# Editing a minibinder against the sigma factor SigE

The target is the ECF RNA polymerase sigma factor SigE from Myxococcota: MGSATRSADAEFAAAYRAHVDFVWRVLARRGVDPSALEDATQEVFVVAHRQWGAWDDRATMRAWLYGVARRVASTHHRGQRRRQRKLASLVPPEPQDLEARIEGRARLVALAQAIDSLDPVYREIFVLADIDQLTAPAIAEALGCNLNTVYTRLRRARAHVTRAMTARELDEPNQERQHAKSR

The starting binder has 71 residues: SEEEEEEEELDLGVARLLAEALPLPDNPEEGADRLIDFIARQLNVRFSPSQKERLREVILEAFEERARRAQ

Here is the predicted structure of the unmutated complex.
Amino acid sequence: MGSATRSADAEFAAAYRAHVDFVWRVLARRGVDPSALEDATQEVFVVAHRQWGAWDDRATMRAWLYGVARRVASTHHRGQRRRQRKLASLVPPEPQDLEARIEGRARLVALAQAIDSLDPVYREIFVLADIDQLTAPAIAEALGCNLNTVYTRLRRARAHVTRAMTARELDEPNQERQHAKSR
Amino acid sequence: SEEEEEEEELDLGVARLLAEALPLPDNPEEGADRLIDFIARQLNVRFSPSQKERLREVILEAFEERARRAQ
């Protein structure tokens, strides 16, 4: 009894991995808002999971999922008519700028180095606030310190990261100068 | 495409570097998901589900390696 359910779940998981990017791209091409793509993709696979036993091998998996994705995309278009979807439909969503992505990666490398240079107390607070997006009260509760301490440490951690990232940006070819100063 | 694979490898490298710099999260899987969201915001990109799965694997591996090396 349980083994048949596990076998069907394994087949579904494999189908998900094989086709999830295809479904995601179909939804994007049909104009689903970028902020809704993940939810819409999940909807497609929720529907597919419910209908898994009814799916027929004679149709390709992609053809079947395409049909489900088409219907889900239509639902999302109707639900978003009052927004500026008309303007977005006239100008298709653009992918991210490659140059901005390259610059963003360089900033993230510098950020990793700046985070590594923080004292542990400041590093932990910075990460909880600015990466994990916890509120200051939630951080205070998690760390067992008062709210004022969180704000003070966060302000100092952010100032340190800003200074470290700015210094690396200006001194990228001259990192040796920084080491000589800190001797 | 080949270009998309190259961009993905660079994103994986950045994710690994950040995972090495972070304090170990109490819940590594949730910490990895939050880091992926952070990276996506900073790069102004929407990762596909497959890309997120690859990022998650690299980040979790980095967290595990750091846990083994912790003094």
């Amino acid at each position: 009894m349980g083994s048949a359910t596990r076998s069907a779940d394994a087949e579904f998981a494999a189908a998900y991995r094989a086709h999830v990017d295809f479904v995601w791209r179909v939804l994007a091409r049909r104009g689903v808002d970028p902020s809704a793509l993940e939810d819409a993709t999940q909807e497609v696979f929720v529907v597919a999971h419910r209908q898994w036993g009814a799916w027929d091998d004679r149709a390709t998996m992609r053809a079947w999922l395409y049909g489900v994705a088409r219907r889900v995309a239509s639902t999302h278009h109707r639900g978003q008519r009052r927004r500026q979807r008309k303007l977005a439909s006239l100008v298709p969503p653009e992918p991210q700028d490659l140059e901005a992505r390259i610059e963003g990666r360089a900033r993230l490398v510098a950020l990793a180095q700046a985070i590594d240079s923080l004292d542990p107390v400041y590093r932990e607070i910075f990460v909880l606030a600015d990466i994990d997006q916890l509120t200051a009260p939630a951080i205070a509760e998690a760390l067992g310190c008062n709210l004022n301490t969180v704000y003070t440490r966060l302000r100092r951690a952010r100032a340190h990261v800003t200074r470290a990232m700015t210094a690396r940006e200006l001194d990228e070819p001259n990192q040796e100068r920084q080491h000589a100063k800190s001797r | 495409s080949e270009e998309e694979e190259e961009e993905e490898e660079l994103d994986l490298g950045v994710a690994r570097l950040l995972a090495e710099a972070l304090p170990l999260p109490d819940n590594p899987e949730e910490g990895a998901d939050r880091l992926i969201d952070f990276i996506a915001r900073q790069l102004n990109v929407r990762f596909s589900p497959s890309q997120k799965e690859r990022l998650r694997e690299v980040i979790l591996e980095a967290f595990e390696e750091r846990a083994r090396r912790a003094q």

The binder's first two helices cover a hydrophobic patch around target Leu108, Leu111 and Ile131, bordered by target Arg101 and Arg105. Its third helix reaches toward target Trp24. Below, residues belong to the binder unless marked as the target's.

All structures and binding outcomes here are computed, not measured. Each design is made from the best one so far, called the baseline, and compared with it.

## F38G + K52M

The predicted outcome of F38G + K52M is a large loss of binding. In the baseline, Phe38 on helix 2 rests against target Leu108, Leu111 and Ile131, while Lys52 on helix 3 forms a salt bridge with target Glu38. Glycine removes the ring and methionine the charge. The variant cannot be placed reliably, and either edit could be responsible.

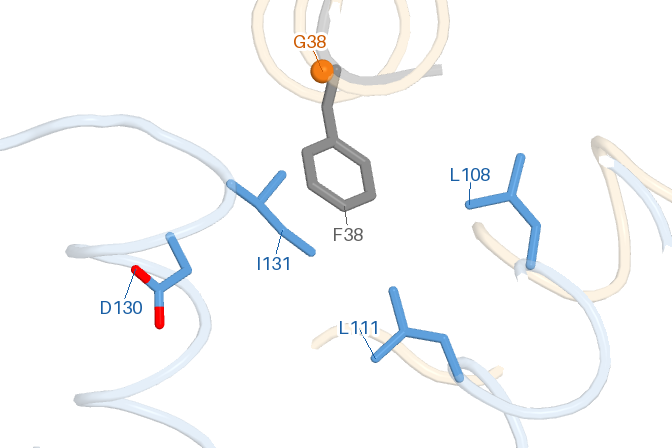
F38G overlaid on the baseline pose by target Leu108, Leu111, Asp130 and Ile131, with the old side chain gray, the new orange and target residues blue. Dashes in these pictures mark polar contacts in a single prediction; the description keeps to bonds found in a majority of the models.

## R41Y + N44Y

With R41Y + N44Y, the binder is predicted to hold the target much more loosely. Arg41 on helix 2 originally hydrogen-bonds to target Gln133, and Asn44 in the following loop grazes target Gln96. Bulky rings may fit this polar edge poorly, but there is no dependable binding mode to check.

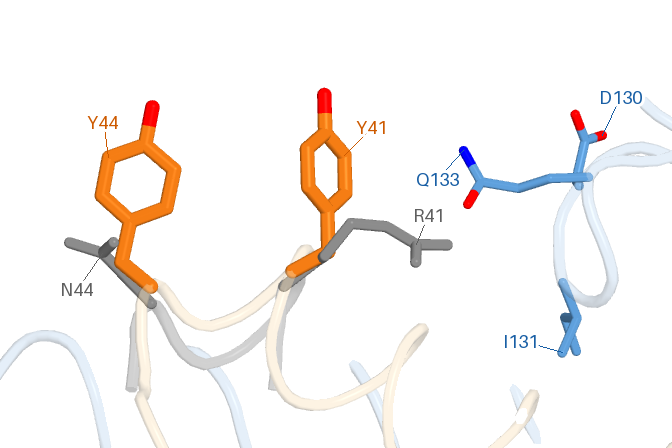
R41Y and N44Y overlaid on the baseline pose near target Asp130, Ile131 and Gln133.

## L10K + Q42E

The L10K + Q42E mutant is expected to bind more avidly than the baseline. On helix 1, Lys10 lies against target Arg105 as leucine did, despite their like charges. On helix 2, Glu42 keeps glutamine's contact with target Leu108 and adds a hydrogen bond from its backbone to target Arg107.

The binder also shifts, and Glu4 gains a salt bridge with target Arg101. These new polar contacts may outweigh the repulsion, though neither edit can be credited alone. Both are carried forward into the new baseline.

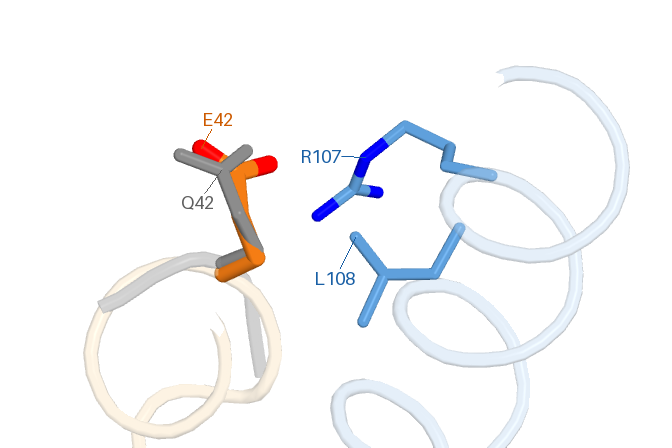
Q42E by target Arg107 and Leu108, with the old binder overlaid on the new pose.

## D26L + R66T

D26L + R66T keeps predicted affinity about level. Loop residue Asp26 has no lasting contact, whereas Leu26 reaches target Leu128, Asp132 and Leu134. Position 66 on helix 3 stays unengaged. As the binder shifts, Arg34 loses its salt bridge to target Asp132, so gains and losses may cancel. The baseline stands.

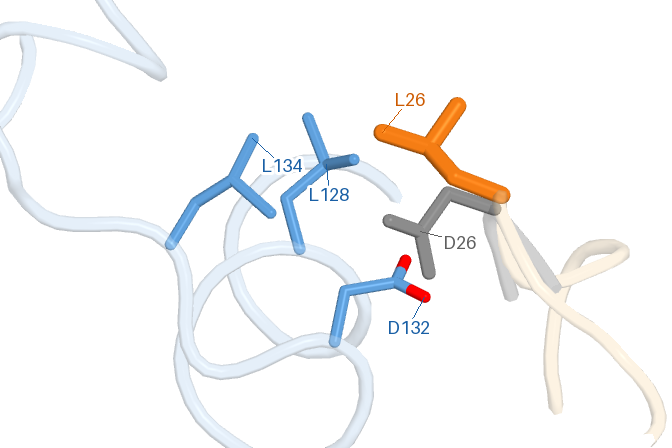
D26L among target Leu128, Asp132 and Leu134.

## E4D + F38Y

The computed result of E4D + F38Y is a steep drop in binding. Aspartate is one carbon shorter than glutamate, and Asp4 on helix 1 loses the salt bridge to target Arg101. Tyr38 retains phenylalanine's hydrophobic partners but brings a hydroxyl that may be costly to bury. The two effects cannot be separated.

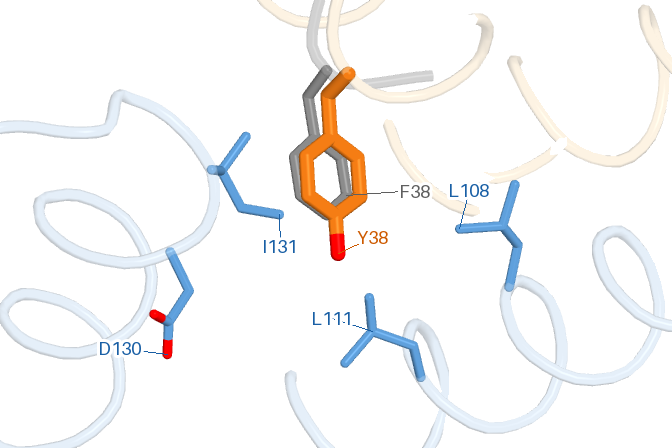
F38Y beside target Leu108, Leu111, Asp130 and Ile131.

## P23E + E42S

Once P23E + E42S is introduced, modelled binding is far looser. Pro23, in the loop after helix 1, sits against target Arg123 and Val127, and glutamate swaps its rigid ring for a flexible, charged chain. Serine may be too short to cover target Leu108 as Glu42 does. No trustworthy pose emerges to test either idea.

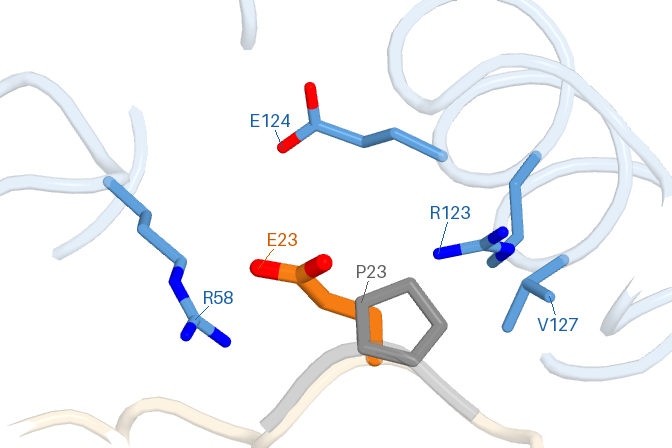
P23E overlaid on the baseline pose near target Arg123, Glu124 and Val127.

## D11N + E42N

The D11N + E42N mutant should, by prediction, bind less avidly than the baseline. Asp11 on helix 1 forms salt bridges with target Arg101 and Arg105, while neutral Asn11 only hydrogen-bonds to the latter. Asn42 still meets target Leu108 but loses the backbone bond to target Arg107. Glu4's bridge also goes, although Glu7 picks up target Arg101. Removing negative charge beside these arginines is a plausible cost.

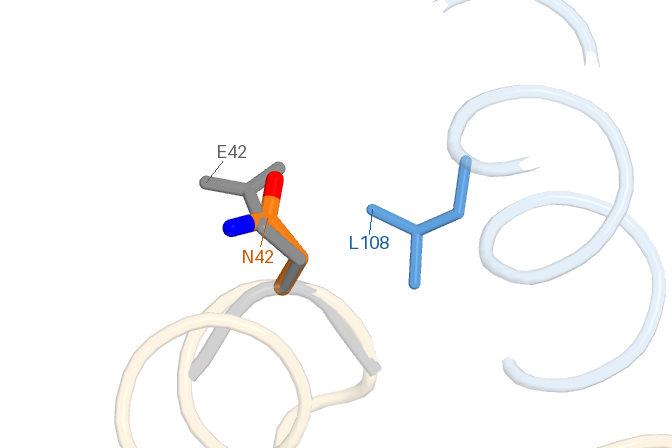
E42N next to target Leu108.

## E4L + E29H

Relative to the baseline, E4L + E29H lowers predicted affinity. Leu4 only brushes target Arg101, with no charge to pair with it as glutamate does. Position 29 on helix 2 has no stable contact before or after. The missing salt bridge is a likely cost, and new contacts from Arg46 and Ser48 to target Trp24 apparently do not compensate.

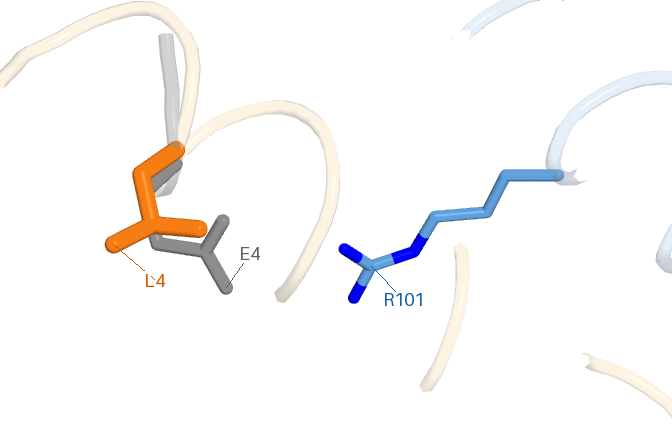
E4L beside target Arg101.

## P23W + V45D

The outcome of P23W + V45D is a predicted loss of binding. Trp23 leaves proline's partners, target Arg123 and Val127, for target Pro120 and Glu124, hydrogen-bonding to the latter. In the loop after helix 2, Asp45 adds a salt bridge to valine's contact with target Arg101. However, the binder moves, parting Glu4 from that arginine and Ile39 from target Leu108. The new contacts may be worth less than those displaced.

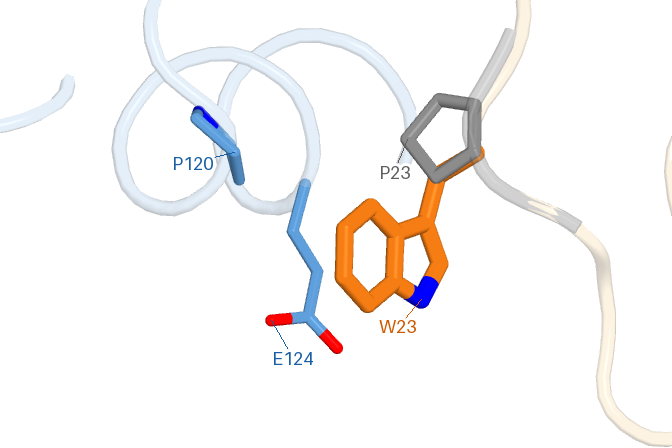
P23W near target Pro120 and Glu124.

## D11S + L43I

Carrying D11S + L43I, the binder is expected to bind much more weakly, and its placement becomes uncertain. Serine cannot reproduce Asp11's salt bridges to target Arg101 and Arg105. Leu43 on helix 2 nestles against target Gly104, Arg105 and Leu108, where isoleucine, which branches closer to the backbone, may fit poorly.

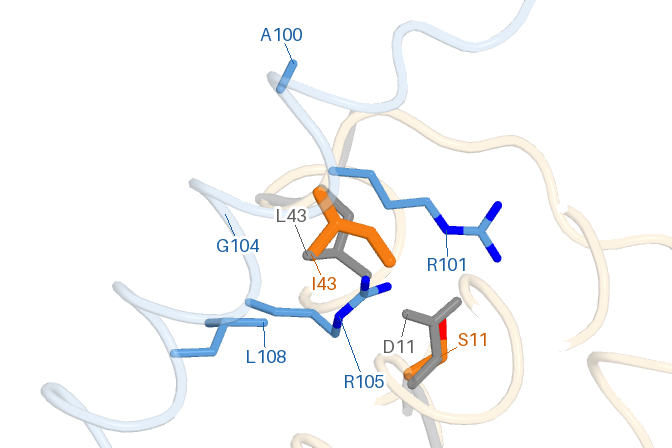
L43I and D11S overlaid on the baseline pose near target Arg101, Gly104, Arg105 and Leu108.

## E42Q + Q51E

The E42Q + Q51E mutant is predicted to bind less avidly than the baseline. Restoring Gln42 preserves both the backbone bond to target Arg107 and the contact with target Leu108, so that bond does not require glutamate. Position 51 on helix 3, previously free, now skims target Arg101. These local contacts explain little, but the binder shifts and Glu4 again loses its bridge.

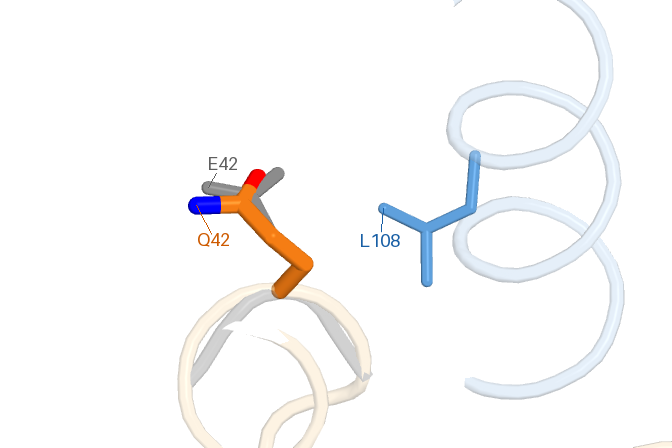
E42Q against target Leu108.

## F38I + R66K

F38I + R66K reduces computed affinity. The smaller Ile38 loses target Leu111 and makes only glancing contact with target Leu108 and Ile131, while position 66 remains unengaged. An underfilled hydrophobic patch is a reasonable explanation, even though Leu18 now reaches target Leu111 and Glu42 forms a salt bridge with target Arg107.

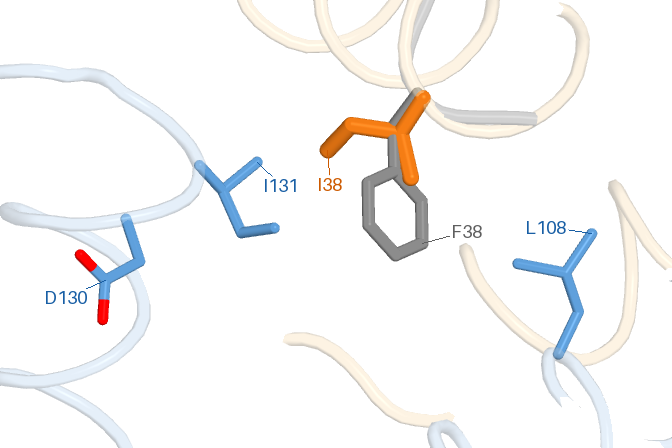
F38I near target Leu108, Asp130 and Ile131.

## L17H + R66K

The modelled outcome of L17H + R66K is no real change in binding. His17 on helix 1 keeps leucine's contact with target Val109 and adds target Ala112, suggesting room here for a more polar ring. Lys66 again has no lasting partner. Neither edit is kept.

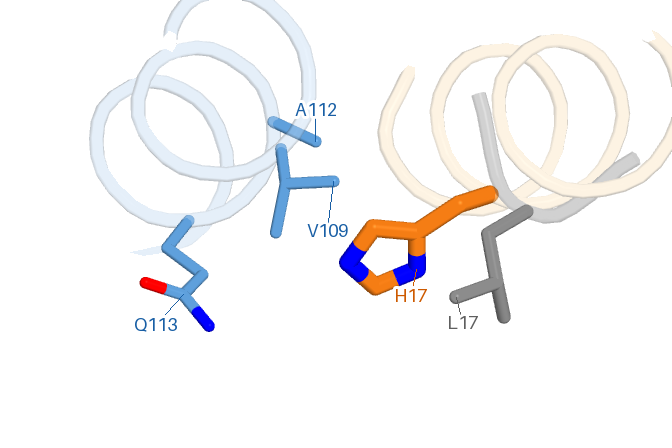
L17H by target Val109, Ala112 and Gln113.

## D26E + R34K

With D26E + R34K in place, the binder is predicted to bind much as before. Glu26, like aspartate, finds no regular partner. Lys34 on helix 2 still touches target Asp132 but lacks arginine's salt bridge. That bridge therefore seems dispensable, or is offset by new contact between Leu17 and target Ala112. The baseline is unchanged.

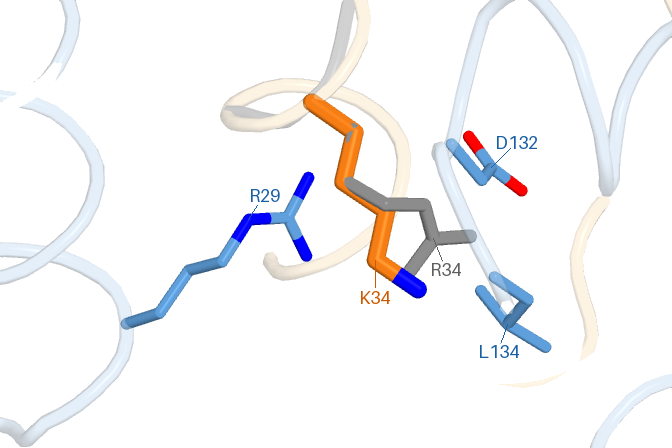
R34K near target Arg29, Asp132 and Leu134.

## E7D + L43A

The E7D + L43A mutant is expected to bind far less avidly than the baseline. Glu7 on helix 1 touches target Leu98 and pairs with target Arg105. Asp7 gives up the leucine and bridges both target Arg101 and Arg105, while Glu4's bridge disappears. Ala43 scarcely reaches the surface around target Gly104 and Leu108 that leucine covers. Extra charge pairing probably cannot make up for the lost packing.

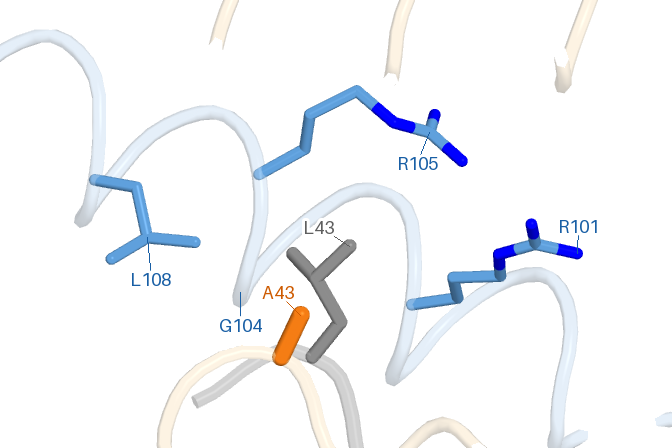
L43A facing target Arg101, Gly104, Arg105 and Leu108.

## E7R + D26R

Against the baseline, E7R + D26R sharply lowers predicted affinity. Arg7 forfeits glutamate's salt bridge to target Arg105 and puts positive charge near target Arg101, which also loses Glu4. Arg26, at a previously unengaged position, merely grazes target Ala142. Repulsion from the target's arginines is a plausible contributor.

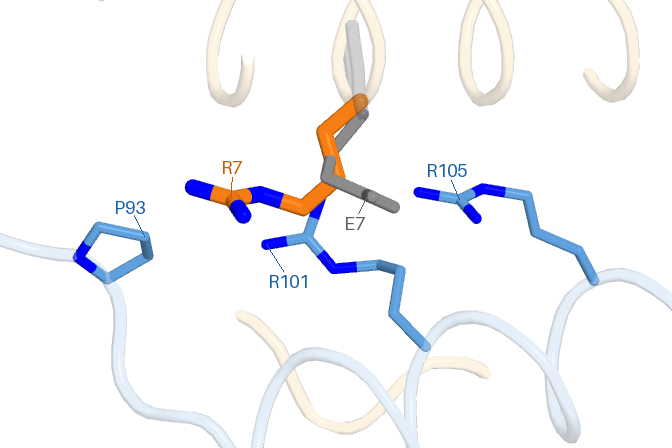
E7R near target Pro93, Arg101 and Arg105.

## L22M + S48T

The predicted result of L22M + S48T is a gain in binding. In the loop after helix 1, Leu22 contacts target Ile115 and Val127. The longer, more flexible Met22 keeps target Val127 and trades target Ile115 for target Ile131. Position 48, just before helix 3, has no persistent contact as serine or threonine.

The binder resettles, bringing Leu18 against target Leu111 and Ala21 against target Asp116. Better hydrophobic fit may explain the gain, although an indirect role for Thr48 cannot be excluded. Both edits join the baseline.

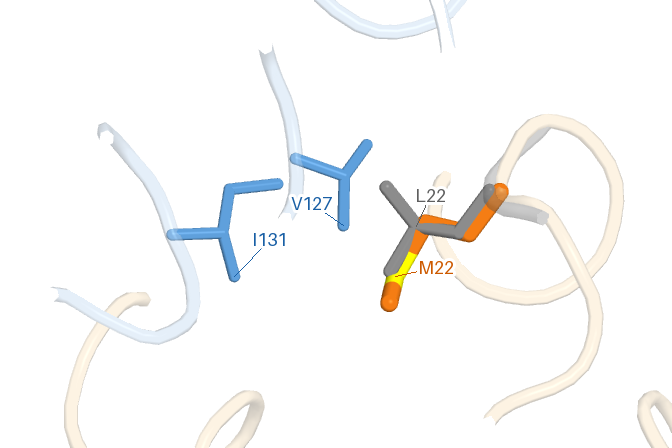
L22M against target Val127 and Ile131.

## E7K + P49F

With E7K + P49F, the binder is modelled to bind more loosely. Lys7 makes only faint contact with target Arg105, giving up glutamate's salt bridge, and Glu4's bridge is lost too. Pro49 on helix 3 lies against target Val20, Asp21 and Trp24, but Phe49, though larger, makes no sustained contact. Either loss could matter.

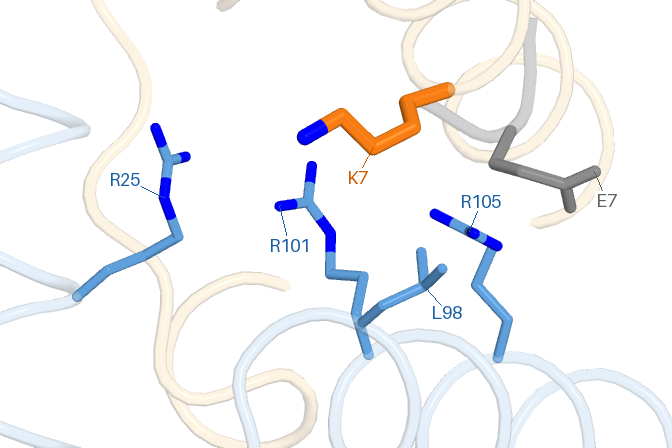
E7K near target Leu98, Arg101 and Arg105.

## The final design

The best design combines L10K + L22M + Q42E + S48T. It is predicted to bind far better than the starting binder, with a confidently modelled interface.

Its sequence is: SEEEEEEEEKDLGVARLLAEAMPLPDNPEEGADRLIDFIARELNVRFTPSQKERLREVILEAFEERARRAQ

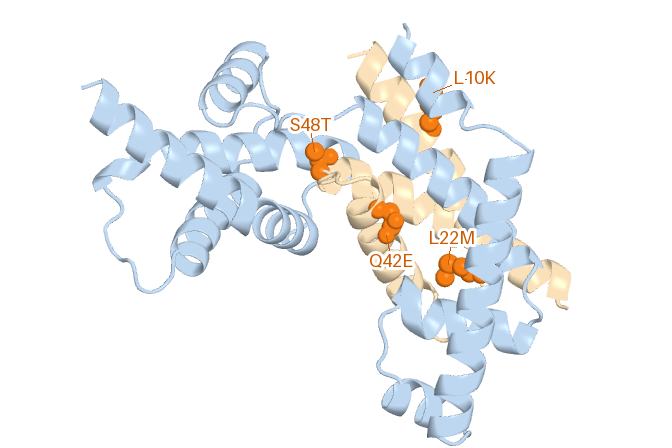
The final complex, with the target pale blue, the binder pale orange and side chains that differ from the start as orange spheres.

## What the target wants

Because the edits come in pairs, preferences at single positions remain inferences.

The predictions favor a well-filled hydrophobic core. Phe38 and Leu43 cover the surface around target Leu108, supported by Val14, Leu18 and Ile39, while Met22 extends the cover to target Val127 and Ile131. Every design that changes Phe38 or Leu43 fares worse, even with similar side chains.

They also favor acidic residues facing target Arg101 and Arg105: Glu4, Glu7 and Asp11. Glu4's salt bridge repeatedly disappears in designs predicted to bind more weakly, often when the edit lies elsewhere. Avoid shortening or neutralizing these side chains, and avoid positive charge at position 7, although Lys10 is accommodated nearby.

Around the core, the predictions favor keeping Glu42 near target Arg107, Arg41 by target Gln133, and the compact prolines at 23 and 49. Designs with aromatic rings at 23, 41, 44 or 49 all lose predicted affinity. Positions 17, 26, 34 and 66 tolerate some substitutions, but with no predicted gain.